# Designing a minibinder against a DUF2794 domain

A tyrosine on a β-strand marked the site, lying between a nonpolar patch of helix and an acidic strand neighbor. It belonged to the target, a DUF2794 domain-containing protein from Alphaproteobacteria, which was paired with a helical minibinder of 91 residues. All structures and outcomes here were computed, and none was measured in an experiment.

Target sequence: MGEVILLSGRRRRYRVVYFCRGELQQLLRLFSRHVECGEWLDYSIDTDERAAVFCVYRRAHDAPLYEIHKIGPEGHCSTHFLTIAGGSIIKRSQRIDSLLRMFEPPLQAVP

Starting binder: DDNEQFPELLGIQIDMLENMISMLRKIKSSGSPDAPERFEVVARRFKRLWDSFDRTLDSFKEFGDDFESEEIKDAIRRIKRLMAYLRRLLQ

Folding the sequences together gives this model.
């Protein structure tokens, strides 16, 4: 289902947005860290003409805990990234590394 | 075009397989009580990637010429080796 990259081998009568290799490497490193600490269980990736979506799950078959969207260029809008949690956009950026900083550990002992 | 996207997608497959190998090694070395569940998740992900790769190769054969480059051949050989290794780790 969602844990493999859908490689459309037919054609490109329609383009797909996909996480490039560098972007995927960052996502997989993030995923691996959070699996190791027990916070996340699985991920999925889906792609279509407008977006690629990396979802992370706490439990199999549940709604995703986070969705990371890469929105491809369309008209005057350039490529950008969104993080969705609970159905709401909670962060956006033109750079994936800036977006993923939201997953850095919080400061210790902050009340 | 299709030619430039396809080599990148093969590289992505390699990265996903290498990540799965790394996760399995960590699961084995951890000895944690949830190791069987985490192993099962990787096994299911591997099966889906395997099935997706077979479909991709079938479509790839229909393109012809561009599938003869040494870069593409090398990537496919590497993917097959990684998949065989992962299959052994999951046994």

That tyrosine was target Tyr43. Each mutant was compared with the reference, the best design up to that point. All mutations were in the binder, and residues of its partner are marked "target".

## The first helix and the loops

The first mutant combined Glu8Asp, Ile12Asn and Asn19Phe. Glu8 had contacted target Tyr18, Cys20 and Arg21, and Ile12 target Tyr18 and Leu24. Asn19 had rested on target Leu28 and hydrogen-bonded to target Ser32. Predicted affinity rose, and this became the reference. In a shifted pose, Asp8 hydrogen-bonded to target Tyr18, Asn12 bonded to the backbone of target Phe19, and binder Phe19 nestled among target Leu28, Phe31, Ser32 and Tyr43. An aromatic ring plausibly suited that greasy patch better than an amide, though no mutation was tested alone.

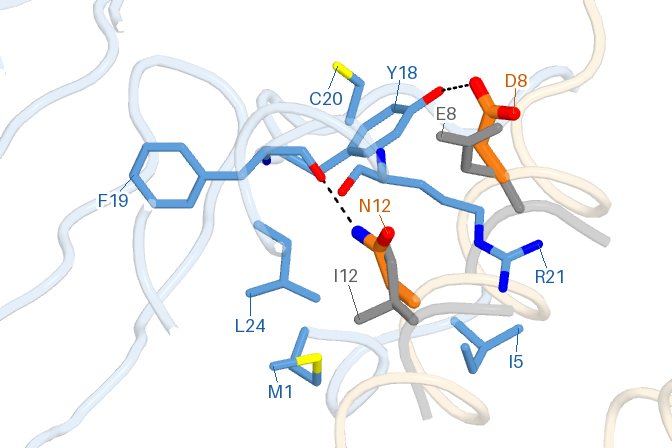
Ile12Asn and Glu8Asp near target Tyr18, Phe19 and Leu24, with old side chains gray, new ones orange and target residues blue. Throughout, dashed lines are the polar contacts of just the one model drawn; the discussion ignores those that don't recur across predictions.

Asp2Trp, Gln5Leu and Asp15His came next. Asp2 had grazed target Arg13, while Gln5 had contacted target Arg15 and Tyr18 and bonded to the backbone of target Val16. Asp15 had paired with target Arg21 and Gln25. Predicted affinity fell sharply, and the binder could not be placed reliably. Removing acids beside arginines may have contributed.

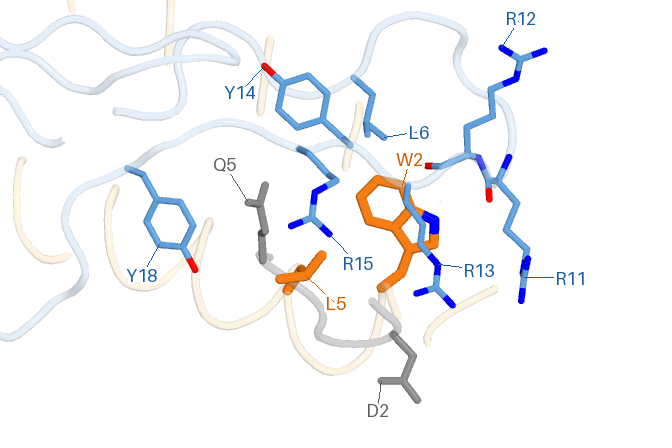
Asp2Trp and Gln5Leu, overlaid on the earlier pose, near target Arg13, Arg15 and Tyr18.

Asp2Asn and Asp66Ser changed two loop residues, one brushing target Arg13 and the other without a steady partner. The result was a large fall in predicted affinity, with no dependable binding mode. Such marginal contacts did not explain it.

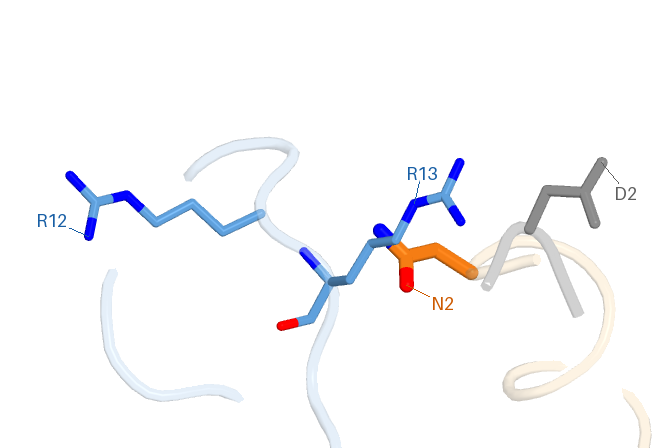
Asp2Asn, overlaid on the earlier pose, near target Arg12 and Arg13.

Another mutant carried Gln5Pro, Asn12Asp, Phe63Val and Ala75Lys. Gln5 and Asn12 had held the backbone of target Val16 and Phe19, Phe63 had touched target Leu6, and Ala75 had no regular contact. Predicted affinity fell steeply, leaving the placement uncertain. Aspartate lacks asparagine's side-chain hydrogen-bond donor, one possible cause among several.

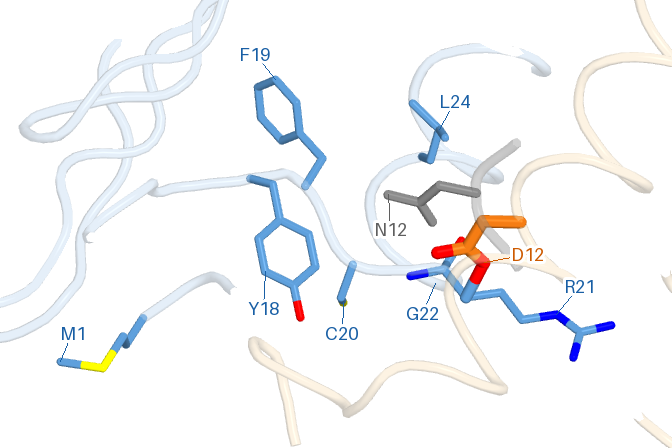
Asn12Asp near target Tyr18, Phe19 and Leu24.

## Target Arg21 and the Asp42 strand

Gly11Gln and Arg45Lys altered a glycine that skimmed target Arg21 and an arginine that lay against target Tyr43 and formed a salt bridge with target Asp42. Predicted affinity rose, and both mutations were carried forward. The pose moved, and Gln11 leaned on target Arg21. Lys45 kept the old interactions, reached target Gly2 and bonded to the backbone of target Tyr43. These additions may have helped, as may glutamine's greater preference for helices.

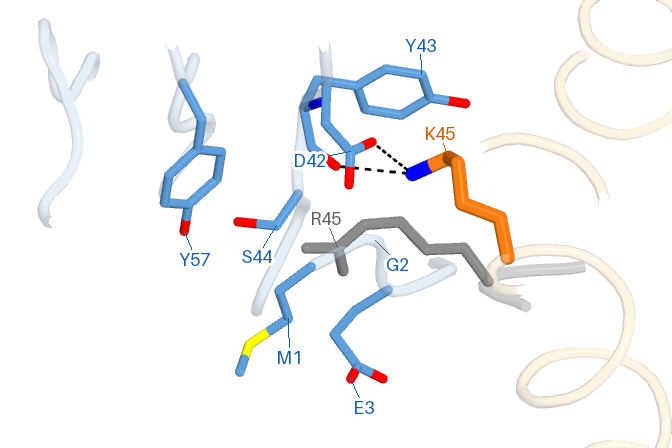
Arg45Lys beside target Gly2, Asp42 and Tyr43.

Met16Ile, Val41Ala and Phe63Val shortened three nonpolar side chains. Met16 had touched target Val4, Ile5, Leu24 and Ile45; Val41, target Leu41 and Asp42; and Phe63, target Arg10. Predicted affinity held about level, and the reference stayed. Ile16 retained target Ile5 and Leu24, while Ala41 and Val63 made only glancing contact. The lost bulk seemed dispensable.

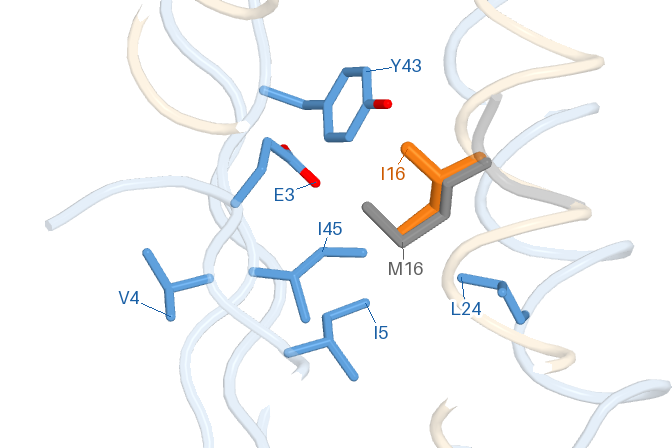
Met16Ile among target Val4, Ile5, Leu24 and Ile45.

Gln13Pro, Lys45Gln, Phe60Trp and Asp66Asn followed. Gln13 had touched target Val4, and Lys45 had gripped target Asp42 and Tyr43. Phe60 had rested on target Leu7 and Arg10, and Asp66 had brushed that arginine. Predicted affinity fell a long way, and no trustworthy pose emerged. Proline interrupts a helix's backbone hydrogen bonds, making the mid-helix Pro13 a reasonable suspect.

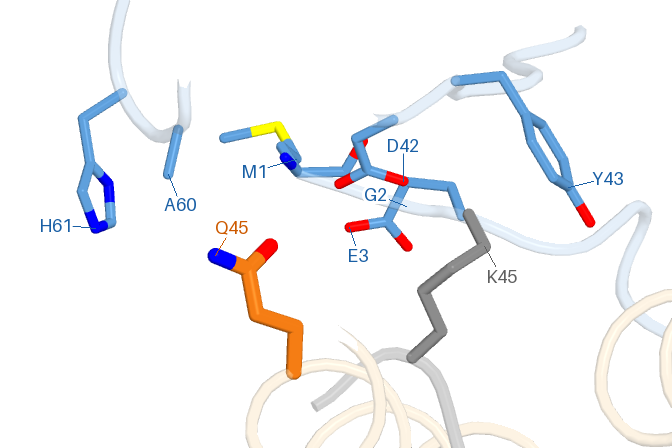
Lys45Gln, overlaid on the earlier pose, near target Asp42 and Tyr43.

The next mutant combined Gln5Glu, Met23Leu, Ser52Val and Asp66Asn. Gln5 still met target Arg15, Val16 and Tyr18, and Met23 touched target Phe31. Ser52 and Asp66 lay lightly against target Leu6 and Arg10, respectively. Predicted affinity again fell heavily. With the complex poorly defined, contacts offered no explanation.

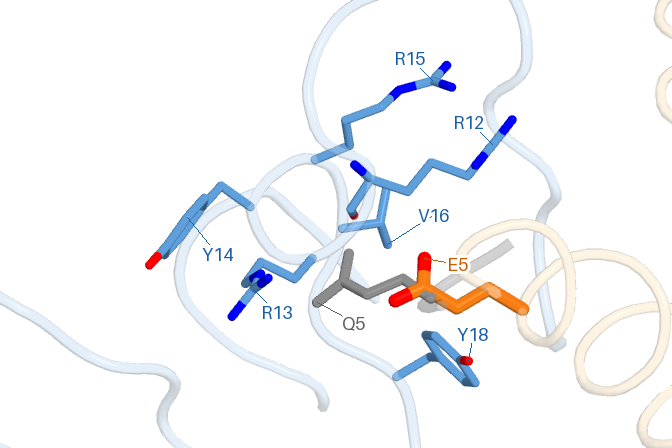
Gln5Glu near target Arg15, Val16 and Tyr18.

## The target's arginine-rich loop

Arg38Ser, Phe60Gly and Phe63Arg replaced an arginine touching target Val35 and two phenylalanines touching target Arg10, with Phe60 also reaching target Leu7. Predicted affinity fell, though less severely. The binder shifted, Ser38 and Gly60 had no lasting partners, and Arg63 met target Tyr14. Glycine may have both removed packing and loosened the second helix.

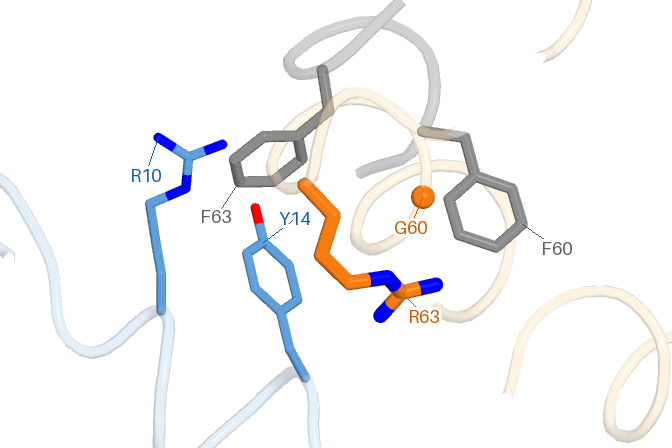
Phe63Arg and Phe60Gly near target Arg10 and Tyr14, with the old binder overlaid on the new pose.

Asp2Leu, Asp8Phe, Leu9Phe and Arg38Glu were tried together. Asp2 had skirted the loop's arginines, Asp8 and Leu9 had engaged target Tyr18, and Arg38 had touched target Val35. A large fall in predicted affinity followed. In the altered pose, Leu2 grazed target Tyr14 and Glu38 stayed on target Val35. Phe8 touched target Tyr18 without a hydrogen bond, Phe9 lost contact, and Asn12 lost its backbone bond. Two added rings were perhaps too bulky there.

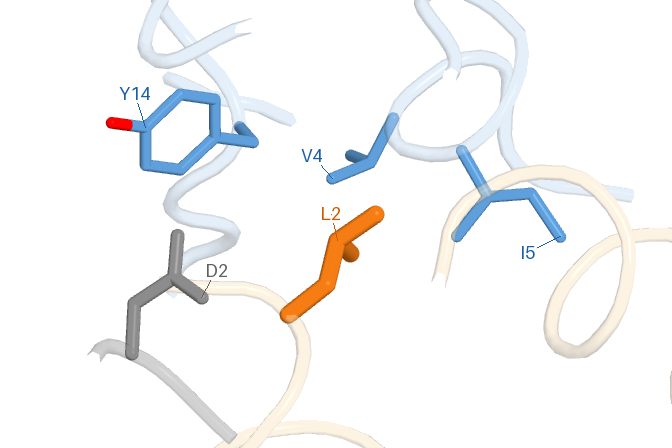
Asp2Leu near target Val4, Ile5 and Tyr14, with the old binder overlaid on the new pose.

Then came Asp2Met, Gln5Pro, Lys45Gln and Ser59Arg. Asp2 and Ser59 had only brushed the loop's arginines, Gln5 had held target Arg15, Val16 and Tyr18, and Lys45 had bridged to target Asp42. Predicted affinity rose, giving a new reference. As the pose shifted, Met2 skimmed target Arg13, Pro5 settled against target Val16, and Arg59 and Phe6 met target Tyr14. Gln45 hydrogen-bonded to target Asp42, while binder Arg48 took over the salt bridge and the bond to target Tyr43's backbone.

That handover probably made the charge at position 45 dispensable, and proline is generally tolerated at the start of a helix. Both Gln5Pro and Lys45Gln had appeared in mutants predicted to bind far more weakly, showing why a group's outcome cannot be assigned to each member.

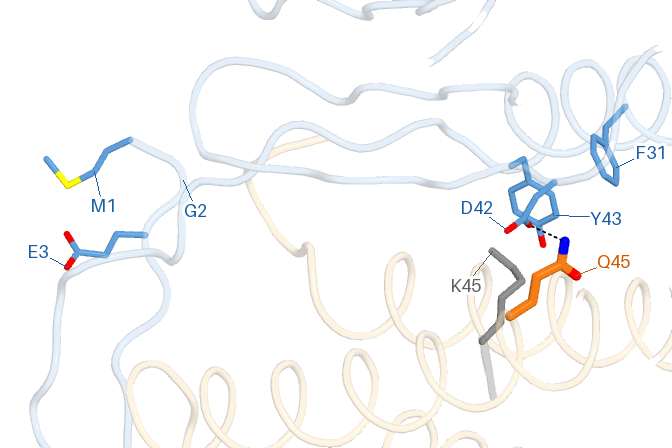
Lys45Gln beside target Asp42 and Tyr43.

## Target Tyr43 and the binder's N terminus

Met16Ile and Val41Ala returned alongside Glu40Ala and Glu62Asp. Met16 now lay against target Tyr43 and Ile45, Val41 against target Leu41 and Asp42, and neither glutamate had a steady partner. Predicted affinity was essentially unchanged, so the mutations were not kept. Ile16 touched target Leu24, Ala41 kept valine's partners, and the other two stayed clear. Smaller nonpolar side chains again appeared sufficient.

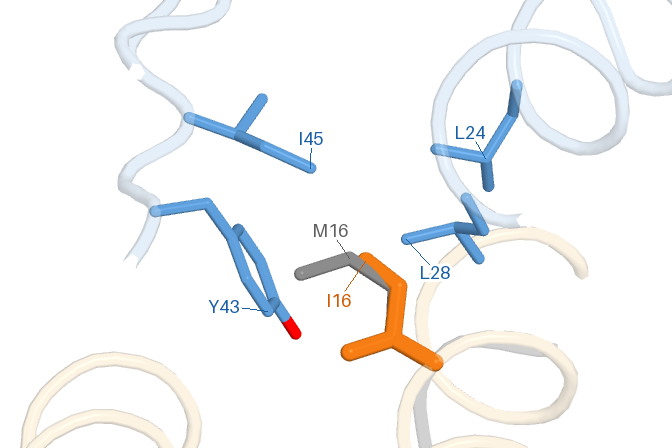
Met16Ile near target Leu24, Tyr43 and Ile45.

Met16Glu and Asp66Glu changed the same methionine and a loop residue then free of the target. Predicted affinity stayed much the same, as did the reference. Glu66 remained free, and Glu16 hydrogen-bonded to target Tyr43, possibly compensating for lost nonpolar contact.

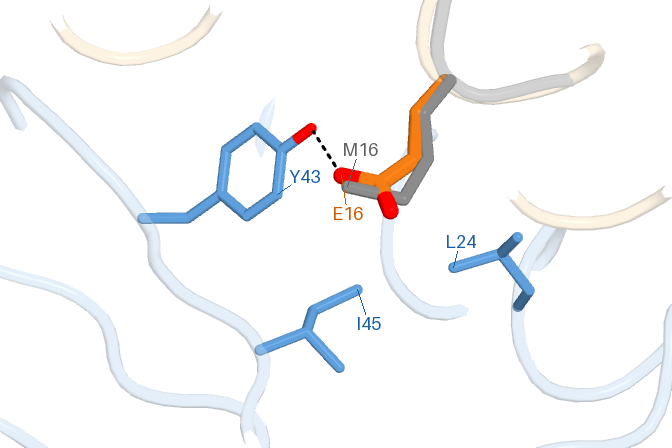
Met16Glu near target Leu24, Tyr43 and Ile45.

Asp1Phe and Met2Val altered the tip of the chain, where only Met2 grazed target Arg13. Predicted affinity hardly moved, and neither was adopted. The new residues found no stable partners, suggesting that the tip contributed little in this pose.

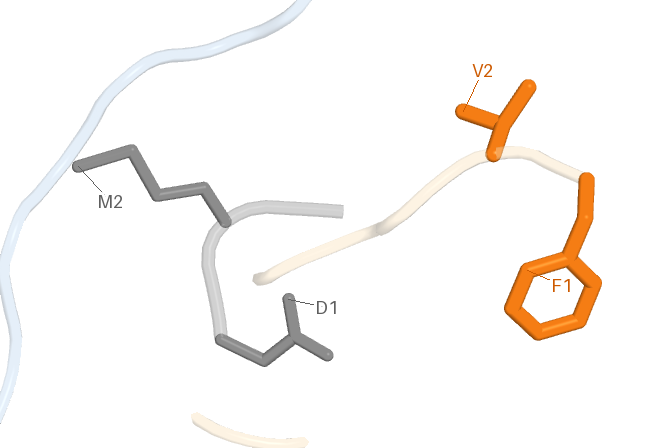
Met2Val and Asp1Phe, with the old binder overlaid on the new pose and no target residue close enough to draw.

## Target Tyr14, Tyr18 and Arg21

Gln11Glu, Arg59Met and Lys61Ala were combined next. Gln11 had leaned on target Arg21 and Arg59 on target Tyr14, while Lys61 had no consistent contact. Predicted affinity fell sharply. Glu11 gained a salt bridge to target Arg21, and Met59 still touched target Tyr14. However, the binder moved, Phe6 left target Tyr14, and Asp8 lost its hydrogen bond to target Tyr18. The new charge pair apparently could not offset these losses.

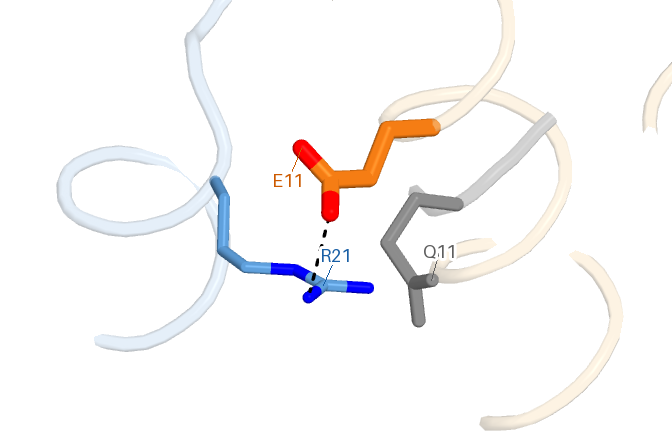
Gln11Glu beside target Arg21.

Asp1Asn, Phe6Met, Asp15Pro and Lys26Pro followed. Asp1 had been free, Phe6 had touched target Tyr14, and Asp15 and Lys26 had formed salt bridges with target Arg21 and Glu36. Predicted affinity fell far below that of the reference. The pose changed, and among the new residues only Pro15 kept contact, against target Arg21. Both salt bridges were gone, and the prolines probably strained the helix.

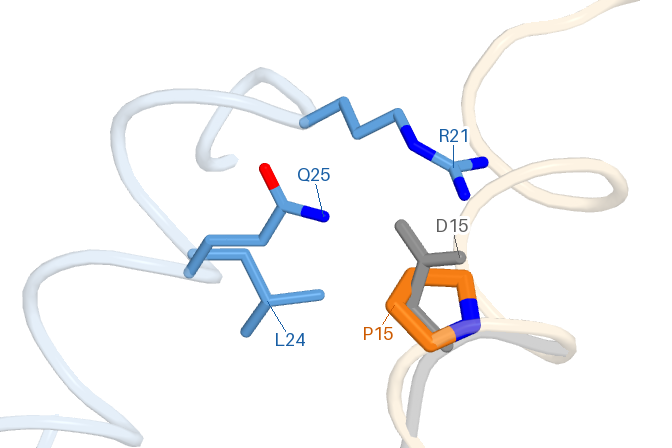
Asp15Pro near target Arg21, Leu24 and Gln25.

Met2Asp and Lys73Phe replaced the methionine that brushed target Arg13 and a third-helix lysine without a steady partner. Predicted affinity showed no real change, and the reference stood. Neither replacement engaged the target, consistent with both lying outside the main interface.

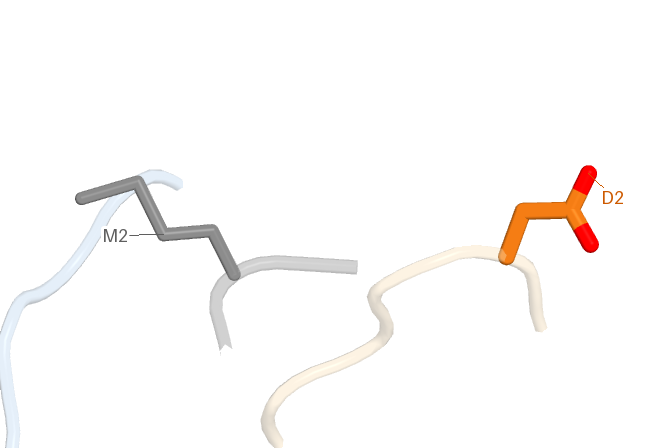
Met2Asp, with the old binder overlaid on the new pose and no target residue close enough to draw.

Leu9Phe and Phe67Met changed the leucine resting on target Tyr18 and a loop residue with no regular contact. Predicted affinity fell steeply. Neither new residue held the target, and in the shifted pose Phe6 and Arg59 both left target Tyr14. Phe9 had now lost target Tyr18 in two different mutants, suggesting a poor fit, although it was never tested alone.

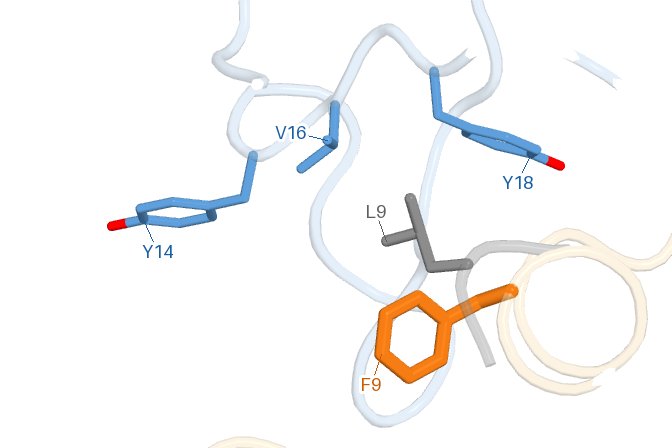
Leu9Phe near target Tyr14, Val16 and Tyr18.

## The whole interface

The best design was the reference established by Asp2Met, Gln5Pro, Lys45Gln and Ser59Arg, which also retained Glu8Asp, Gly11Gln, Ile12Asn and Asn19Phe. Its predicted affinity was far above that of the starting binder, and its interface was modelled with confidence.

Final binder: DMNEPFPDLLQNQIDMLEFMISMLRKIKSSGSPDAPERFEVVARQFKRLWDSFDRTLDRFKEFGDDFESEEIKDAIRRIKRLMAYLRRLLQ

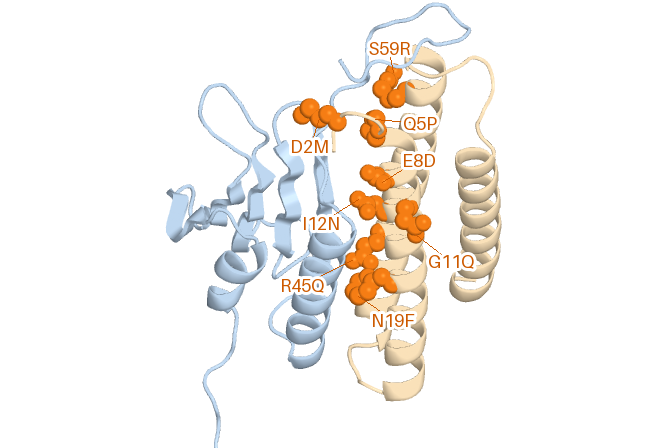
The final complex, with the target pale blue, the binder pale orange and side chains that differ from the start as orange spheres.

Mostly on the evidence of combined mutations, the predictions favored an aromatic residue at binder position 19, against target Leu28, Phe31 and Tyr43. They favored a short acid at 8 and leucine at 9 for target Tyr18, with an amide at 12 for the backbone of target Phe19. Phe6, Arg59 and Phe63 covered target Tyr14, with Pro5 nearby on target Val16.

Around this core, the preferred design placed neutral Gln11 and acidic Asp15 at target Arg21, and Lys26 at target Glu36. Polar Gln45 and basic Arg48 served target Asp42. Positions 1, 2, 16 and 41 allowed some variety. The predictions argued against mid-helix prolines, glycine at 60, bulky rings at 8 and 9, and gaining a salt bridge at the expense of the contacts with target Tyr14 and Tyr18.